User: The target is bacterial dihydrofolate reductase, and the binder is a nanobody.

Target sequence: MRKLKLQMGVSVDGFVSRPESESWISEWDEQLWRFTADLIETSDTILLGRGMTPEFMTYWEEAANKPEDQEFRIAKLLVDMPKIVFSQTINEVAGLNSRVENGPLVEAVTQLKQQPGKDLIVYGGIGFVSSLIENGLIDEFHFFVHPFAFGGGGRIFKSLVPLKHEASTAYECGIVVNSYILDNNQT

Starting nanobody: QVQLVESGGGLVQAGGSLRLSCAASERTFGIATMGWFRQAPGKEREFVAAIRLLDRKTDYADSVKGRFTISRDNNKNTISLQMNSLKPEDTAVYYCAAARYFLRNYPPSKFHHWGQGTQVTVSS

In silico complex, binder last:
Amino acid sequence: MRKLKLQMGVSVDGFVSRPESESWISEWDEQLWRFTADLIETSDTILLGRGMTPEFMTYWEEAANKPEDQEFRIAKLLVDMPKIVFSQTINEVAGLNSRVENGPLVEAVTQLKQQPGKDLIVYGGIGFVSSLIENGLIDEFHFFVHPFAFGGGGRIFKSLVPLKHEASTAYECGIVVNSYILDNNQT
Amino acid sequence: QVQLVESGGGLVQAGGSLRLSCAASERTFGIATMGWFRQAPGKEREFVAAIRLLDRKTDYADSVKGRFTISRDNNKNTISLQMNSLKPEDTAVYYCAAARYFLRNYPPSKFHHWGQGTQVTVSS
């Protein structure tokens, strides 16, 4: 079955967003960009929540037009990859290679995992990712830990979720990537 | 889209002071670094000063250290450049710029948004 992978930036103290609008994103080193490209290339479909979608599409479509930017390779991968936007409130979305999924979350994601292909990857938003976690739908977690403690903000976990550690890699830019898999009990 | 509007340029005598301001649109979403560049006639655009919006960490070109101060105003959408002890060599069009990342160095190619520029003229 296809795996659903999460890639998400977090603070040292476990928040995935701040209440303030300023960006907290550091310039990445080349090895982190390579890791990110390799992770994206394990997948052939992006899952997105409705709320994040306009900013995601605008950001990456603009970045894909700037071949001199460090983000260009990643931007091309994200723009070219099919995207499924989950929403019960809209029927269409602006953005390249995208469609809206209106069906029940668990059924829709389970059907995607049963199809042939590469894995699935999700980036956000917080509410969508929280719903995926609560339903046990995320198989792999890749947390990009930024060198800031926020003291408050958004969280994606609402309850105990057992995880199995797979890898930790510290990058020269100050980000640590911690990777886990969902630790389901056996039958 | 982020829009940047500079103000505060003008004519000043050598040794004088000016304060430039740059207002960002209410959409500063996704901006991490703002700064100032300048371009004199017949020369390339050069870095002057930068500030990280989150923690207000600053950086300066060697040619302006100790004379220029970049700051972020309390309204959060405006940065300022206080220019003291001005010299004729500081004569240029000054541009406000914004980048989506915390930067380690400041080539113009790393800045995603640019203002229209404001003229500063320092007379001898």

Where does it sit?

Model: On a largely acidic surface, centered on the target loop from Ser21 to Trp28 and flanked by Phe148 and the stretch from Tyr59 to Glu71. Numbering is sequential along each chain, without an antibody scheme. All structures and binding outcomes here are computed, not measured.

User: The first trial is F102H. In CDR3, Phe102 rests against target Trp24, Ser26 and Phe148, with backbone hydrogen bonds to Ile25 and Glu27. What does this mutation do to binding?

Model: Predicted binding is essentially unchanged, so Phe102 stays. Histidine keeps only the Ile25 bond and Phe148 contact. Elsewhere, binder Arg100 loses its hydrogen bond to target Tyr59, while binder Leu54 reaches target Trp24, perhaps compensating.

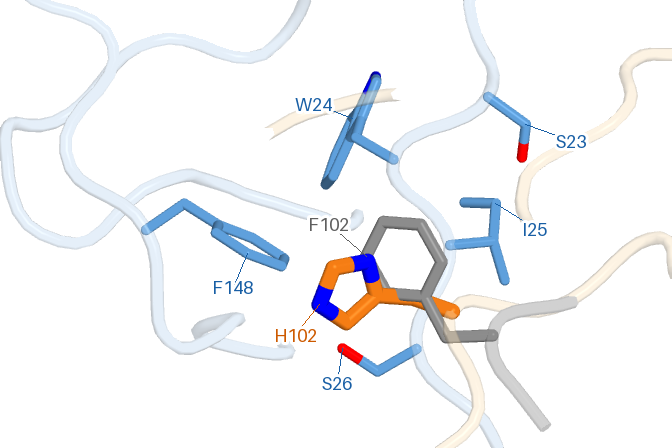
F102H, old side chain gray and new orange, with target Ser23 to Ser26 and Phe148 in blue. Each close-up shows one of several predicted models, with close polar atoms joined by dashes; a bond that most other predictions lack is treated as absent in the text.

User: Would L54D, F102M and K110H make it bind differently? Besides Phe102, they replace Leu54, against target Arg18 and Phe148, and Lys110, salt-bridged to target Glu27.

Model: Yes, far more weakly in the prediction, with no reliable placement. Losing both hydrophobic packing and a charge pair may be responsible.

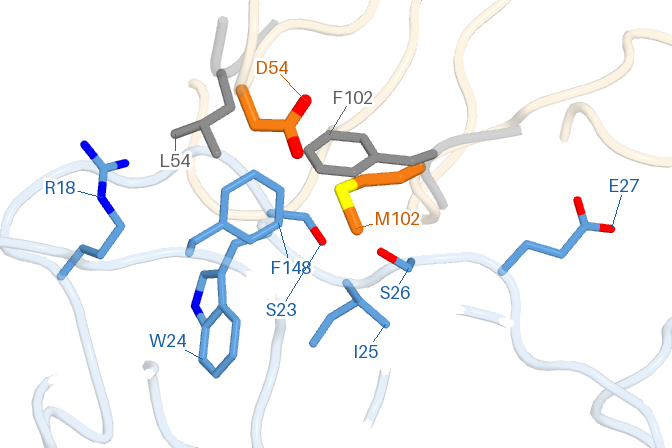
F102M and L54D overlaid on the earlier pose, near target Arg18, Trp24 and Phe148.

User: Weaker or stronger with G30H, R100M and F102N? Gly30 grazes target Ser21 and Ser23, while Arg100 bonds to target Ser23, Tyr59 and Glu71 but lies near positively charged Lys66.

Model: Weaker, as modeled. The binder's position is uncertain, so contacts cannot single out a cause.

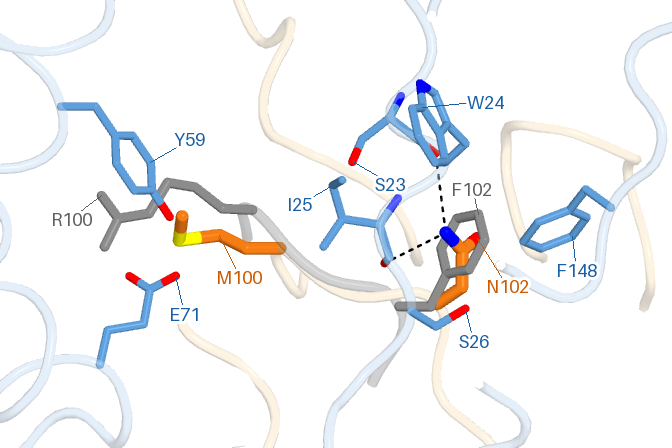
F102N and R100M with target Trp24, Tyr59, Glu71 and Phe148.

User: What would you expect from R100H, Y101K and F102I? Tyr101 lies along target Ile25 to Glu27 and hydrogen-bonds to Glu71.

Model: Expect stronger binding, probably; this becomes the best design so far. Lys101 takes over the salt bridge to target Glu71, His100 keeps only its backbone bond to target Ser23, and Ile102 retains both backbone bonds and packing against target Trp24 and Phe148. Moving the positive charge may ease repulsion from target Lys66, though no mutation is isolated.

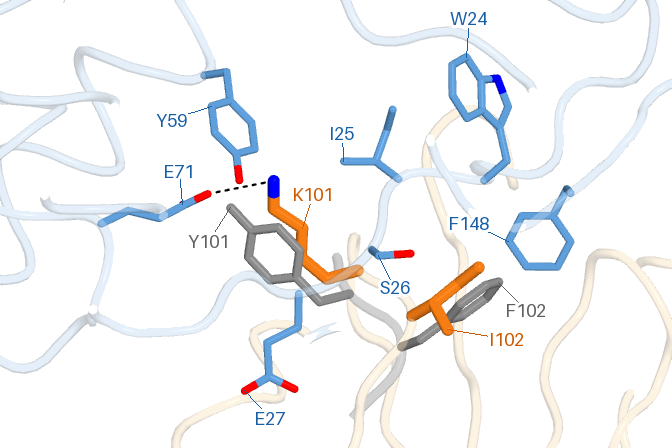
Y101K and F102I with target Trp24, Glu27, Glu71 and Phe148.

User: What follows from adding L54I, where CDR2 meets target Arg18 and Phe148?

Model: No real change in predicted binding, so it is not kept. Isoleucine holds both contacts and adds target Trp24; the two similar hydrophobic residues seem interchangeable here.

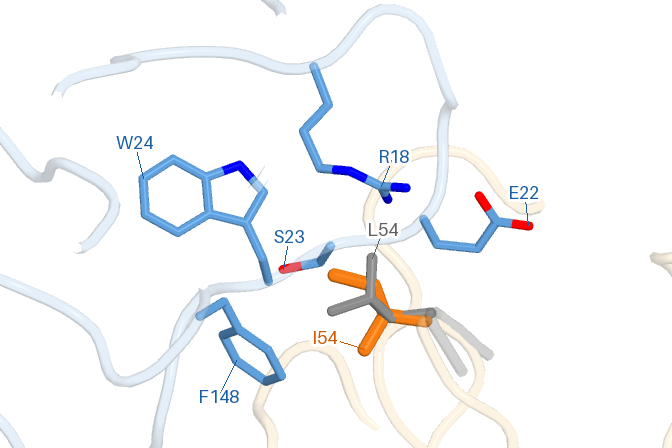
L54I with target Arg18, Trp24 and Phe148.

User: Would F29L, I31H and A32L in CDR1 alter binding? Phe29 now touches target Ser21, Ile31 pairs backbones with target Ser23, and Ala32 sits against that serine.

Model: Yes, it is predicted to be much weaker, without a dependable pose. Leucine may be too large for alanine's place, but the other mutations could also contribute.

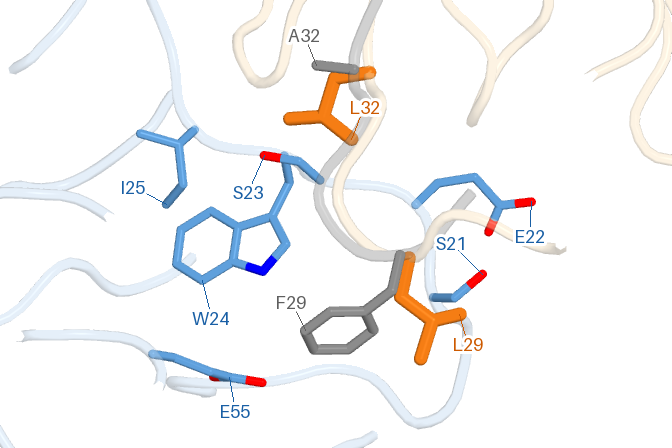
F29L and A32L overlaid on the earlier pose, near target Ser21, Ser23 and Glu55.

User: Weaker or stronger with I31L and L54I, at the contacts with target Ser23, Arg18 and Phe148?

Model: Stronger, by prediction, and both carry forward. Leu31 keeps the backbone bond, and Ile54 again adds target Trp24. Since L54I alone is neutral, the gain probably comes from I31L or the pairing; the contacts do not explain it.

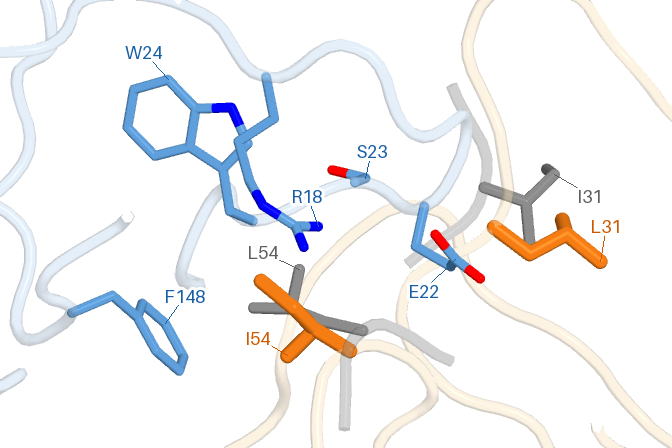
L54I and I31L with target Arg18, Ser23, Trp24 and Phe148.

User: What should I expect from F29W, K101H and I102P? Here Phe29 touches target Glu55, Lys101 pairs with target Glu71, and Ile102 bonds to the target loop's backbone.

Model: Expect far weaker binding, with no well-defined complex. Proline lacks a backbone NH, which likely disrupts the pairing with the loop, and mostly neutral histidine is a poor salt-bridge partner.

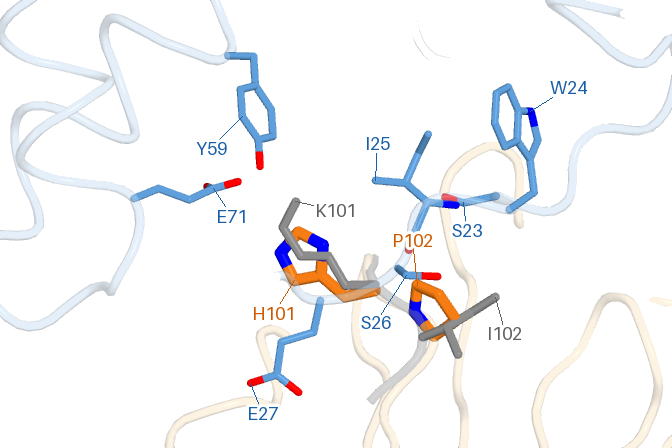
K101H and I102P overlaid on the earlier pose, near target Ile25, Glu27 and Glu71.

User: What effect do I54L and D55S have? Ile54 contacts target Arg18, Trp24 and Phe148; binder Asp55 only brushes the last.

Model: Predicted binding becomes far weaker, and the placement is unreliable. Leucine works at 54 in earlier designs, so suspicion falls on D55S or the combination. Asp55 might support the shape of CDR2, but its slight contact explains little.

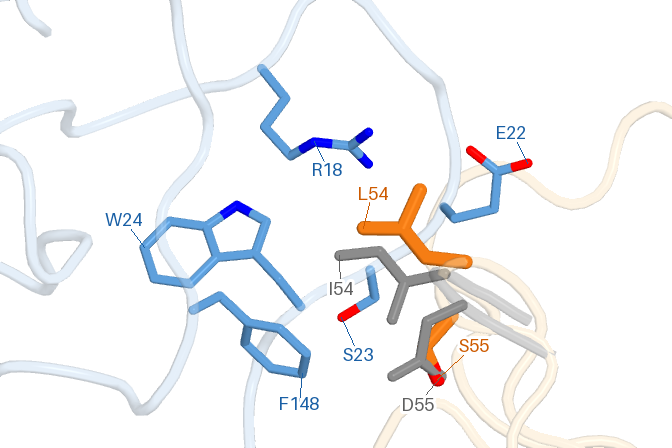
I54L and D55S overlaid on the earlier pose, near target Arg18, Trp24 and Phe148.

User: Would K101R and I102V bind differently from the best design so far? Lys101 touches target Ser26, Glu27 and Glu71; Ile102 touches target Trp24 and Phe148.

Model: No, essentially the same in the model, and neither is kept. Arg101 preserves the salt bridge and reaches target Trp28 and Trp33. Val102 keeps isoleucine's contacts and adds packing with target Ile25, while binder Lys110 loses packing with target Glu27. Both mutations conserve the chemistry, which may matter more than extra contacts.

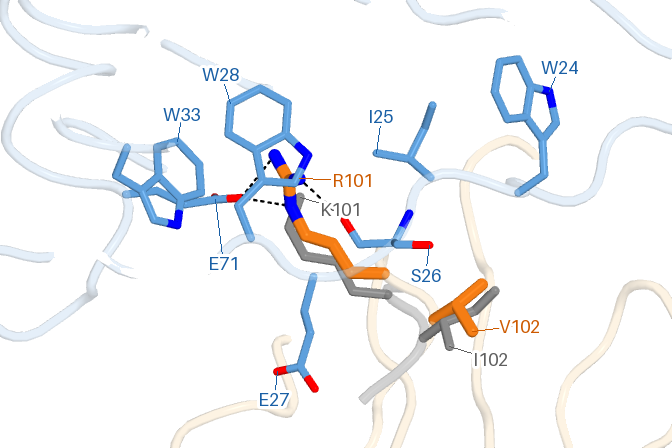
K101R and I102V with target Trp24, Trp28, Trp33 and Glu71.

User: Weaker or stronger with L31E and R52Y? Leu31 bonds to target Ser23 through its backbone, and Arg52 leans on target Phe148.

Model: Much weaker, the prediction says, with no trustworthy pose. The acidic site may repel glutamate, or tyrosine may fit poorly beside Phe148.

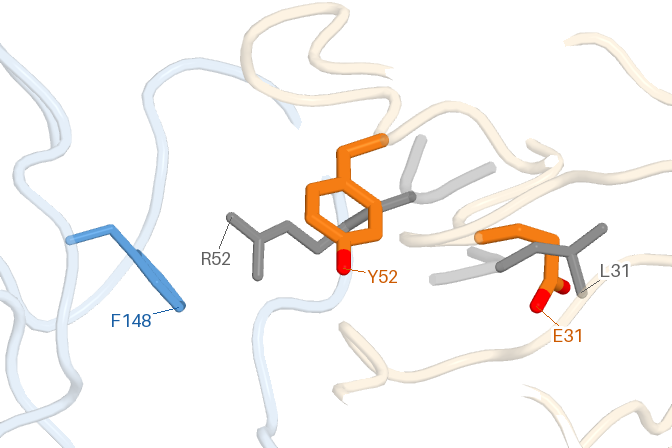
L31E and R52Y with target Phe148.

User: What would you expect of E26D, G30Y and R104L? Binder Glu26 makes no steady contact, Gly30 pairs backbones with target Ser21, and Arg104 touches target Cys173 and makes a backbone bond to target Glu27.

Model: Expect weaker binding, likely. Asp26 remains uninvolved, and Leu104 keeps both partners. Tyr30 loses the backbone bond and only skims the target, suggesting that glycine's flexibility matters, although losing arginine's charge could also hurt.

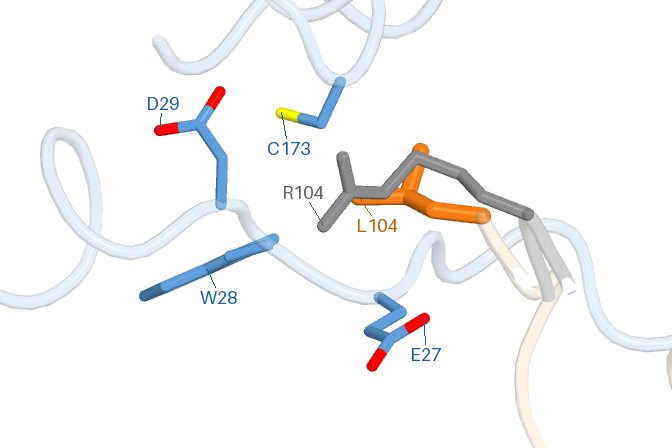
R104L with target Glu27, Trp28, Asp29 and Cys173.

User: What does H112R do? In CDR3, His112 scarcely reaches target Asp69.

Model: Predicted binding becomes stronger, making this the best design so far. Arg112 forms salt bridges with target Asp69 and Glu71, packs against Tyr59 and Ala63, and hydrogen-bonds with Lys66 and the backbone of Tyr59. Its length and charge probably engage an acidic patch that histidine leaves unused.

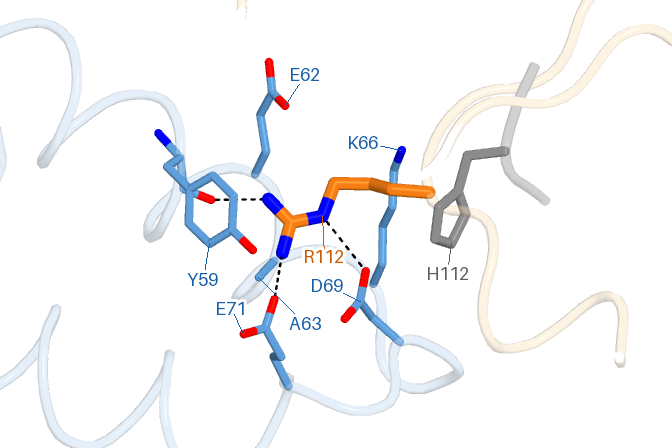
H112R with target Tyr59, Ala63, Lys66, Asp69 and Glu71.

User: Would H100R, K110S and R112K change binding? Alongside that arginine, they replace His100, at target Ser23 and Tyr59, and Lys110, paired with target Glu27.

Model: Yes, computed binding is far weaker, and no convincing pose emerges. Serine cannot form a salt bridge, lysine may not reproduce arginine's network, and Arg100, tolerated at the start, might now crowd other positive charges.

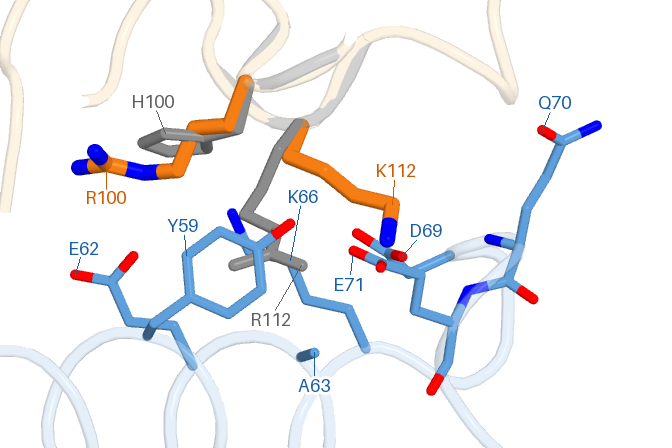
R112K and H100R overlaid on the earlier pose, near target Tyr59, Lys66, Asp69 and Glu71.

User: Weaker or stronger with I102L, S109T and K110W? Ile102 meets target Trp24 and Phe148, Ser109 grazes target Glu68 to Gln70, and Lys110 pairs with target Glu27.

Model: Weaker, as predicted. Leu102 keeps isoleucine's contacts, and Thr109 touches target Glu68. Trp110 lies against target Glu27 and Gln70 without a salt bridge, and binder Arg104 loses its packing against target Glu27 and Cys173. Those losses plausibly outweigh the additions.

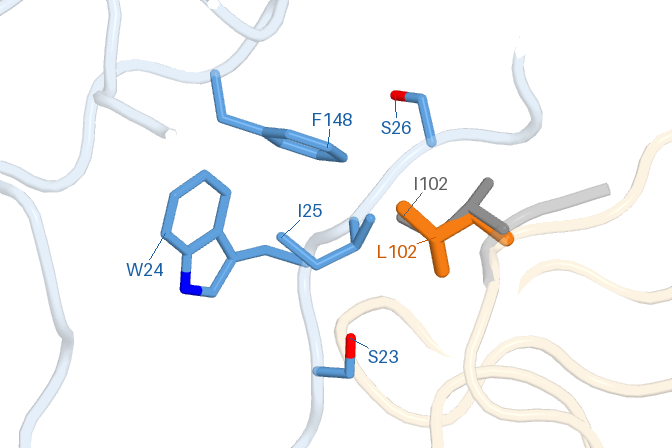
I102L with target Trp24, Ile25 and Phe148.

User: What would you expect from I102N alone, replacing the side chain against target Trp24 and Phe148?

Model: Expect weaker binding, probably. Asn102 keeps both backbone bonds and adds hydrogen bonds to the target backbone at Trp24 and Ile25, but loses the aromatic packing. Histidine, polar yet tolerated earlier, still touches Phe148, so that packing seems worth more than the added bonds.

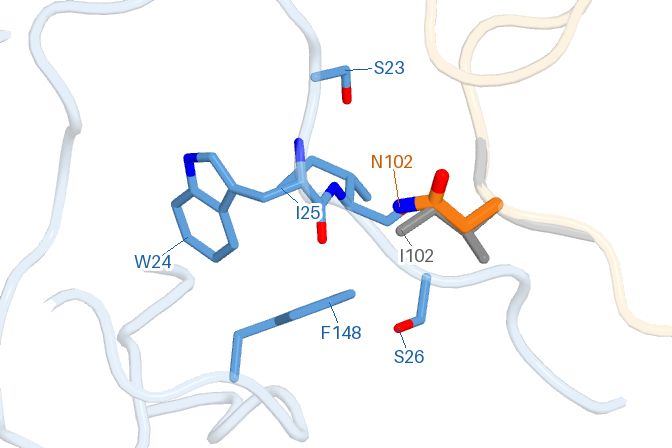
I102N with target Trp24, Ile25 and Phe148.

User: Which design is best overall?

Model: The one carrying I31L, L54I, R100H, Y101K, F102I and H112R. Its predicted binding is far stronger than the starting design's, with moderate confidence in the modeled interface.

Final sequence: QVQLVESGGGLVQAGGSLRLSCAASERTFGLATMGWFRQAPGKEREFVAAIRLIDRKTDYADSVKGRFTISRDNNKNTISLQMNSLKPEDTAVYYCAAAHKILRNYPPSKFRHWGQGTQVTVSS

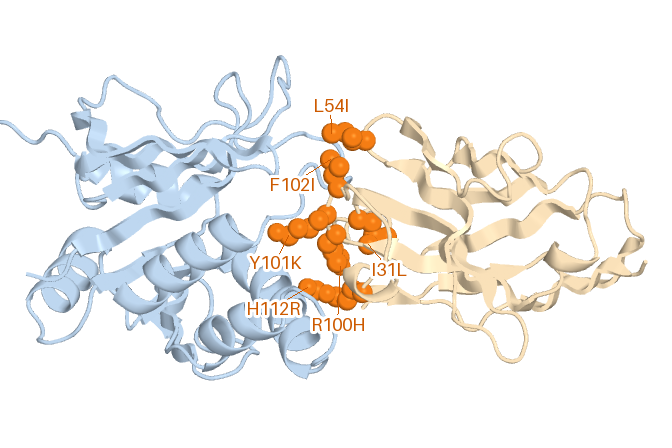
The final complex, target pale blue and binder pale orange, with side chains that differ from the start as orange spheres.

User: What does this target want from a binder?

Model: The predictions favor backbone pairing with the target loop, surrounded by positive charges. Binder position 31 pairs with target Ser23, and 102 with target Ile25 and Glu27. Around them, binder Arg72 meets target Glu22, Lys110 meets target Glu27, lysine or arginine at 101 meets target Glu71, and Arg112 bridges target Asp69 and Glu71. Only Arg112 shows a gain as a lone mutation.

They also favor packing against target Phe148 and Trp24, with leucine or isoleucine at binder position 54 and a hydrophobic residue such as isoleucine or valine at 102.

They disfavor asparagine at 102. With less certainty, because those mutations come in groups, they argue against proline at 102, bulky residues at 30 and 32, acids at 31 and 54, and replacing binder Asp55 or Lys110.